Mutational analysis of a minibinder against a clostridial phosphatase domain protein

A tyrosine on a target loop, flanked by a lysine and an arginine, marked the binding site, which was otherwise largely helical and mixed charged with hydrophobic side chains. The target was a phosphotyrosine protein phosphatase I domain-containing protein from Clostridia. All structures were generated computationally, and the binding effects were predicted from them rather than measured.

Target sequence: MNVLVVTNNPEAGERLEKLGLCVEFTDGNAKRSLLHARDLIIKGWHLAADPRGGYNKRYNPCHTVFLCDEAISNMGEDVLVLEKLAQFHDSPYRPDALYTDLELKDFQILDMSIALRTTEHLKCYMDELSYKKVRKV

Starting 74-residue minibinder: SLLKKLKKAYKKGKKVQKKAAKKAGLPNSSILADAAEEVFGKIDNGSEEDTEEEIEEQMIILIDALQTFIEEYQ

Predicted complex (target, then binder):
């Protein structure tokens, strides 16, 4: 199983690259990152973890999405999950432009902590497989 | 219970983080405090959306994030 990480979070992305995961960095807000991951699912990737996991994922401007090349989930359900989550970021609940640099750093570290836990959970499926390699579907 | 132990561990770590932030001349983060208060509410009052295992995971995430903040202040 090959894992591809899609993230707009430089903290999480840099840490996961140091762990040997393949990371695709996105520019911009959480919505753009989530829709990019959705487009990859349409091209044949699958969700490797629930992108709604962890604390306040819906309110965090940072999102780190784990994809894999094995058909462990239904494409229609994966697309729906990401589209609903992206639509949540259209809400005026906590617009990204109102956060201070310190608050944004807090969100980045929180998202990174979630991503590190997700990586630990995925290790049991990948001990003999290198998730340090990216393979296109 | 494991949830009560995790809540205690977070509170101890938060005291350390607050002291480190004060020494570094940095304000306290409201984001981490808001996250912890929400999860504490799930521990104290229960949750319809999250299982006990999911709440435990959320506490571990917060404790790990707290440790990262402490390390960055040093």
């Amino acid at each position: 199983m090959n894992v591809l990480v899609v993230t707009n979070n430089p903290e999480a992305g840099e840490r996961l690259e140091k762990l040997g995961l393949c990371v695709e960095f996105t520019d911009g807000n959480a919505k753009r990152s989530l829709l990019h991951a959705r487009d990859l699912i349409i091209k044949g990737w699958h969700l490797a973890a629930d992108p709604r996991g962890g604390y306040n994922k819906r309110y965090n401007p940072c999102h780190t999405v784990f994809l894999c090349d094995e058909a462990i989930s239904n494409m229609g359900e994966d697309v729906l999950v990401l589209e609903k989550l992206a639509q949540f970021h259209d809400s005026p609940y906590r617009p990204d432009a109102l956060y201070t640099d310190l608050e944004l750093k807090d969100f980045q570290i929180l998202d990174m902590s979630i991503a590190l836990r997700t990586t630990e959970h995925l290790k049991c499926y990948m001990d003999e497989l290198s998730y340090k390699k990216v393979r296109k579907v | 219970s494991l949830l009560k132990k995790l809540k205690k561990a977070y509170k101890k770590g938060k005291k350390v983080q607050k002291k480190a932030a004060k020494k570094a001349g940095l304000p306290n983060s409201s984001i981490l405090a808001d996250a912890a208060e929400e999860v504490f509410g799930k521990i104290d009052n229960g949750s319809e959306e999250d299982t006990e295992e999911e709440i435990e995971e959320q506490m571990i995430i917060l404790i790990d994030a707290l440790q990262t903040f402490i390390e960055e202040y040093q």

Each candidate was made from, and compared with, the best design so far, termed the reference.

Mutating binder proline 27 to methionine and isoleucine 31 to glutamine was predicted to strongly disfavor binding. Pro27, in a loop, had rested against target Leu102, and Ile31, in helix 2, against target Glu103, Asp106 and Phe107. The candidate could not be placed reliably. A polar amide may have suited Phe107 poorly, although losing the rigid proline could also have mattered.

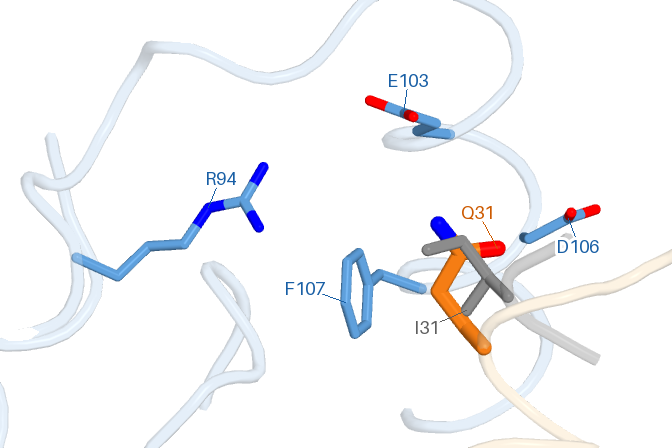
Binder isoleucine 31 (gray) to glutamine (orange), with target Arg94, Glu103, Asp106 and Phe107 (blue). In every panel, a dashed line is a polar contact in that particular model; only those that persist from model to model count as bonds in the text.

For leucine 32 to lysine with glutamine 58 to leucine, the direction of predicted binding was sharply downward. Binder Leu32 had grazed target Asp106, while Gln58, in helix 3, had leaned on target Tyr55. Lysine near an aspartate and leucine near an aromatic ring were chemically plausible, but no dependable complex emerged to explain the loss.

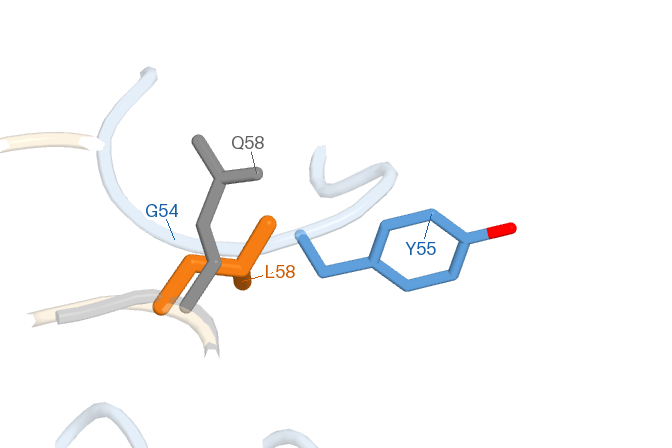
Glutamine 58 to leucine, overlaid on the earlier pose, with target Gly54 and Tyr55.

Our calculations indicated that isoleucine 60 to leucine with glutamate 72 to arginine, both in helix 3, favored complex formation. Leu60 preserved the contact with target Arg117. Glu72 had formed a salt bridge with target Lys105 while lying near target Glu11; Arg72 reversed this, bridging to Glu11 and lying near Lys105. Glu11 may have been the better partner, though neither mutation was tested alone. This candidate became the reference.

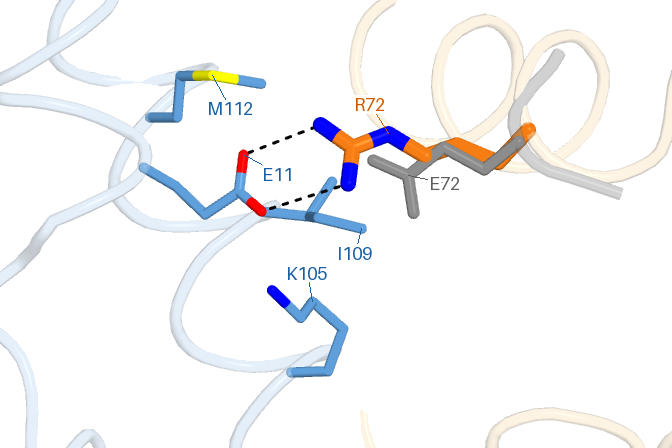
Glutamate 72 to arginine, with target Glu11, Lys105, Ile109 and Met112.

Alanine 35 to valine and isoleucine 61 to phenylalanine, when placed in the reference, shifted predicted binding very unfavorably. Binder Ala35, in helix 2, had sat against target Tyr55. Ile61, in helix 3, had contacted target Ile114 and Arg117 and made a backbone hydrogen bond to Ser113. Both replacements added bulk, suggesting crowding, but the resulting arrangement was too uncertain to confirm it.

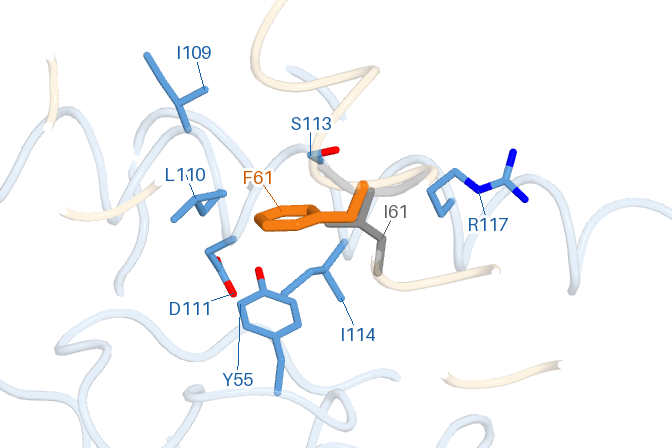
Isoleucine 61 to phenylalanine, overlaid on the earlier pose, with target residues including Tyr55, Ser113, Ile114 and Arg117.

Given isoleucine 31 to phenylalanine and glutamate 57 to glutamine, the candidate was expected to fall far short of the reference in binding. Binder Glu57, in helix 3, had formed a salt bridge with target Arg117 and a hydrogen bond with His121. Glutamine removed the charge, and a ring at position 31 may have fitted poorly beside target Phe107. No clear binding mode was found.

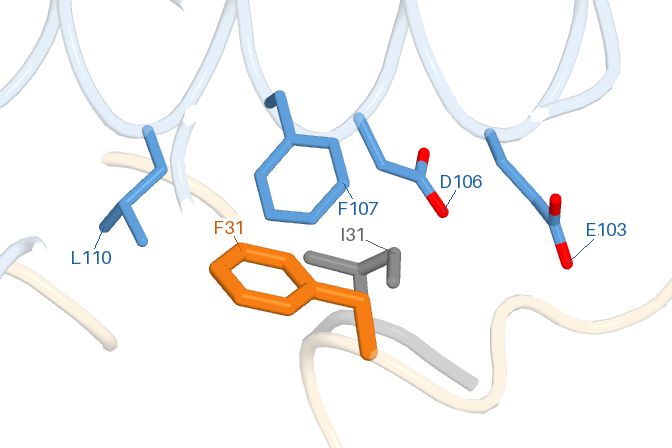
Isoleucine 31 to phenylalanine, with target Glu103, Asp106, Phe107 and Leu110.

Alanine 35 to leucine with leucine 62 to methionine strongly disfavored modelled binding. Binder Leu62 had only brushed target Leu110, whereas Ala35 had lain directly against target Tyr55. Leucine may have been too large for that space, but the new contacts could not be established.

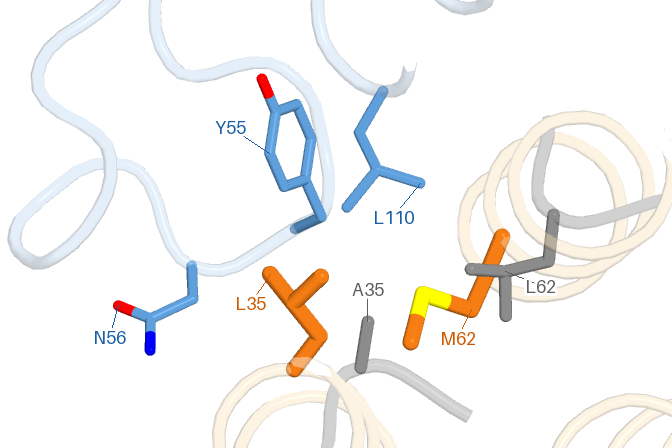
Alanine 35 to leucine and leucine 62 to methionine, with target Tyr55, Asn56 and Leu110.

With isoleucine 31 to glutamine and glycine 46 to aspartate, predicted binding moved steeply downward. Binder Gly46, in a loop, had no consistent target partner, and the candidate's placement was unresolved. This second loss involving Gln31 suggested a need for hydrophobic contact with target Phe107, although replacing glycine could also have strained the loop.

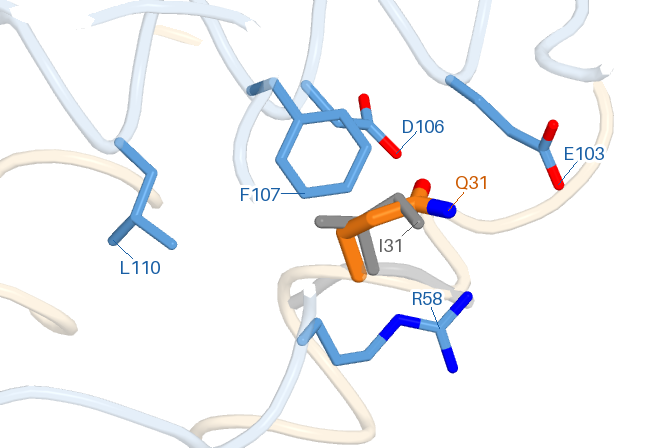
Isoleucine 31 to glutamine, with target Arg58, Glu103, Asp106, Phe107 and Leu110.

Calculations indicated that phenylalanine 40 to methionine with isoleucine 61 to valine favored complex formation. Binder position 40, in helix 2, had no persistent target contact before or after. Val61 nestled against target Ser113 and Ile114, without isoleucine's backbone hydrogen bond or Arg117 contact, and binder Arg72 gained contact with target Ile109. The shorter branched side chain may have fitted the target helix better, or Met40 may have acted within the binder. Both mutations were carried forward.

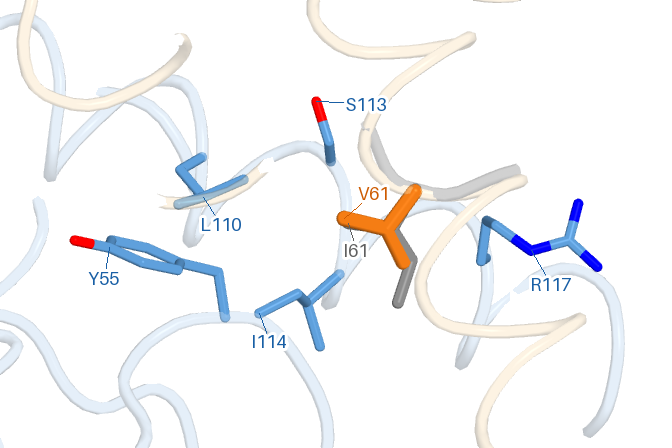
Isoleucine 61 to valine, with target Tyr55, Leu110, Ser113, Ile114 and Arg117.

Introducing aspartate 50 to glutamate and leucine 62 to alanine gave a large unfavorable shift in computed binding. Binder loop position 50 still had no regular partner, and Ala62 lost the faint contact with target Leu110. Binder Leu32 settled against target Asp106, while binder Asp64 exchanged its salt bridge with target Arg117 for a hydrogen bond to Ser113. The direct contacts explained little; Leu62 may have supported the binder's own packing.

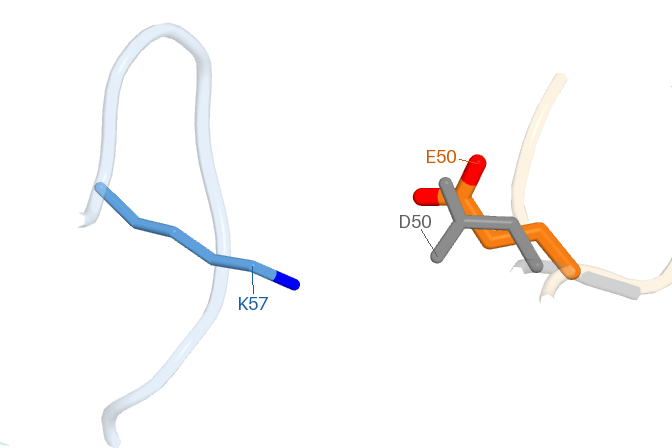
Aspartate 50 to glutamate, with target Lys57.

Given isoleucine 31 to serine and alanine 35 to isoleucine, binding was expected to fall well below that of the reference. The pair removed hydrophobic surface facing target Phe107 and added bulk facing target Tyr55. Either could have disrupted the fit of helix 2, and no trustworthy complex was obtained.

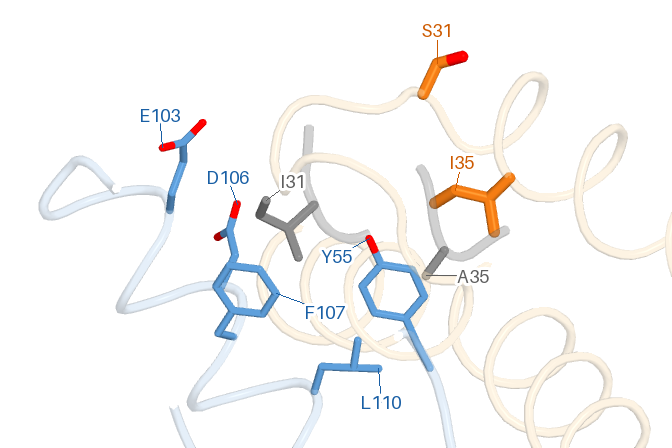
Isoleucine 31 to serine and alanine 35 to isoleucine, overlaid on the earlier pose, with target Tyr55, Glu103, Asp106, Phe107 and Leu110.

Leucine 60 to serine with valine 61 to isoleucine was predicted to strongly disfavor binding. Binder Ser60 scarcely reached target Arg117, against which leucine had rested. Ile61 recovered its earlier contacts with target Ser113, Ile114 and Arg117. Because earlier references had tolerated Ile61, lost packing along the arginine probably contributed, though the two effects were not separated.

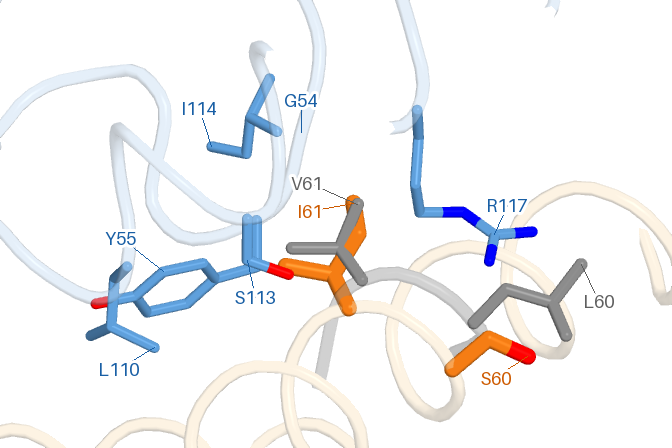
Valine 61 to isoleucine and leucine 60 to serine, with target residues including Ser113, Ile114 and Arg117.

For leucine 26 to glutamate with aspartate 34 to glutamate, the direction of predicted binding was sharply upward. Neither original residue had engaged the target consistently. Glu26, in a binder loop, lay against target Thr100 and Leu102 and hydrogen bonded to Thr100 and the backbone of Asp101 and Leu102. Exposed backbone amides at the start of a helix suit a carboxylate, which may have outweighed repulsion from Asp101. In helix 2, Glu34, one methylene longer than aspartate, formed a hydrogen bond with target Tyr55 and a salt bridge with Arg58.

The binder also shifted: its Ser29 switched hydrogen bond partners from target Asp106 to Glu103, its Ile31 gained a backbone hydrogen bond to Asp106, and its Asp64 lost the Arg117 salt bridge. This candidate became the reference.

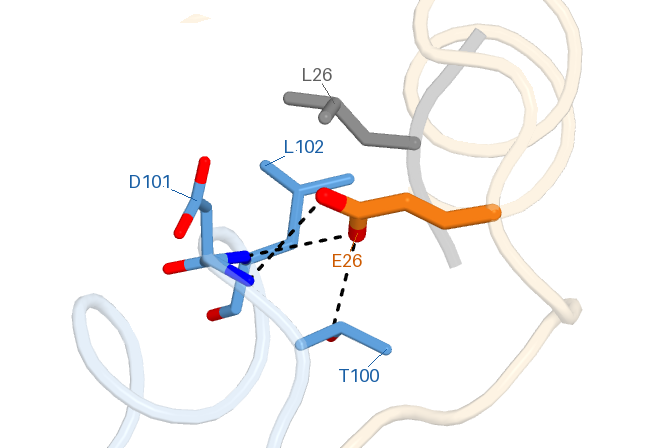
Leucine 26 to glutamate, with the old binder overlaid on the new pose beside target Thr100, Asp101 and Leu102.

Our calculations indicated that serine 29 to asparagine with isoleucine 31 to leucine was roughly neutral toward complex formation. Asn29 kept the hydrogen bond to target Glu103. Leu31 retained target Arg58, Asp106 and Phe107 but lost Tyr55 and Glu103, and binder Glu38 gained a salt bridge with target Lys57. A similarly sized aliphatic residue thus appeared acceptable at position 31. The reference was unchanged.

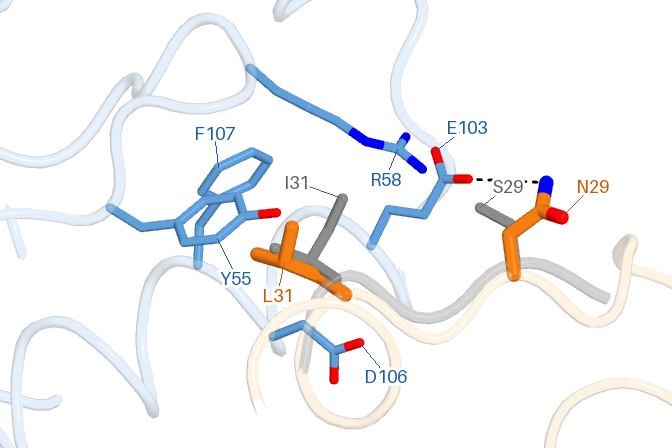
Isoleucine 31 to leucine and serine 29 to asparagine, with target Tyr55, Arg58, Glu103, Asp106 and Phe107.

Alanine 35 to valine and tyrosine 73 to arginine, when placed in the reference, shifted modelled binding very unfavorably. Val35 still met target Tyr55, but Arg73, in helix 3, lost the tyrosine's contacts with target Leu102 and Lys105. Binder Glu26 also lost its hydrogen bonds to target Thr100 and Asp101. Added bulk, the missing ring or repulsion from Lys105 could each have contributed.

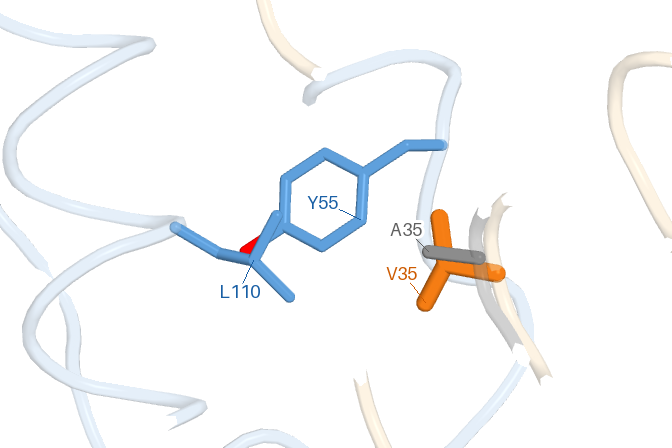
Alanine 35 to valine, with target Tyr55 and Leu110.

Given threonine 68 to alanine and arginine 72 to valine, the candidate was expected to bind far less well than the reference. Binder Thr68 had rested on target Ile109, and Arg72 had paired with target Glu11. Both shorter replacements only skimmed the target, and binder Glu34 lost its hydrogen bond to target Tyr55. This end of helix 3 apparently needed reach, charge or both.

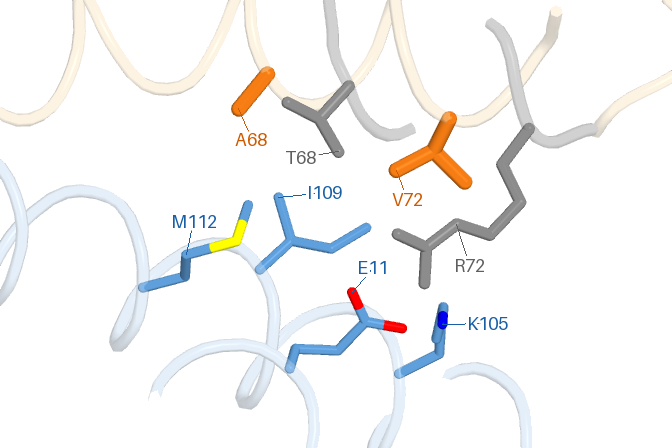
Arginine 72 to valine and threonine 68 to alanine, with target Glu11, Lys105, Ile109 and Met112.

Alanine 21 to methionine, in helix 1, with alanine 35 to threonine was predicted to disfavor binding. Met21 lost a marginal contact with target Leu102, and Thr35 only grazed target Tyr55 and Leu110. The binder moved, and its Glu26 again lost the hydrogen bonds to target Thr100 and Asp101. The resemblance to the candidate carrying Val35 and Arg73 suggested that enlarging position 35 displaced the binder.

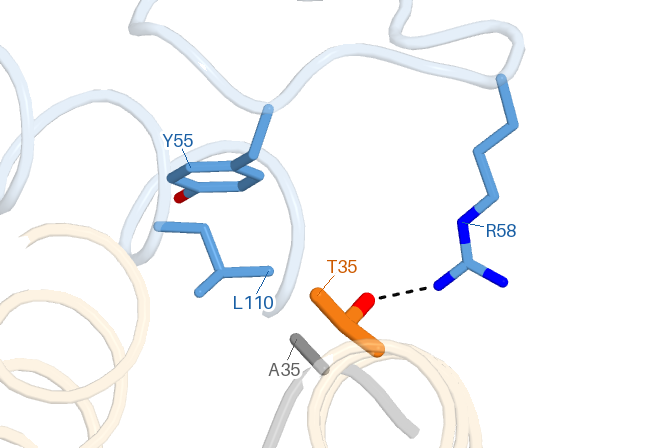
Alanine 35 to threonine, with target Tyr55, Arg58 and Leu110.

The best design carried Glu26, Glu34, Met40, Leu60, Val61 and Arg72. It was predicted to bind far better than the starting design, through a confidently modelled interface.

Final sequence: SLLKKLKKAYKKGKKVQKKAAKKAGEPNSSILAEAAEEVMGKIDNGSEEDTEEEIEEQMLVLIDALQTFIERYQ

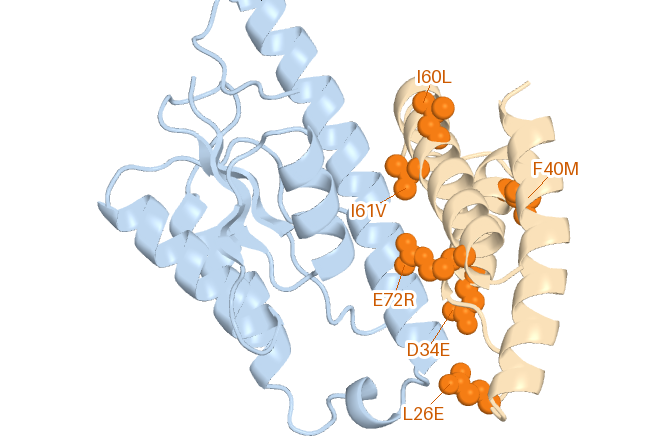
The final complex, with the target pale blue, the binder pale orange and side chains differing from the start as orange spheres.

Overall, the predictions favored hydrophobic packing bordered by polar anchors, although paired mutations left individual contributions uncertain. The favored anchors were glutamate at binder position 26 for the target helix beginning after Thr100, glutamate at 34 for target Tyr55 and Arg58, glutamate at 57 for target Arg117, and arginine at 72 for target Glu11. For packing, they favored isoleucine or leucine at 31 against target Phe107, alanine at 35 against Tyr55, leucine at 60 against Arg117, valine at 61 against Ser113 and Ile114, threonine at 68 against Ile109, and tyrosine at 73 against Leu102 and Lys105. They argued against polar or aromatic residues at binder position 31, anything larger than alanine at 35, a ring at 61, and shortened side chains at 60, 62, 68 or 72.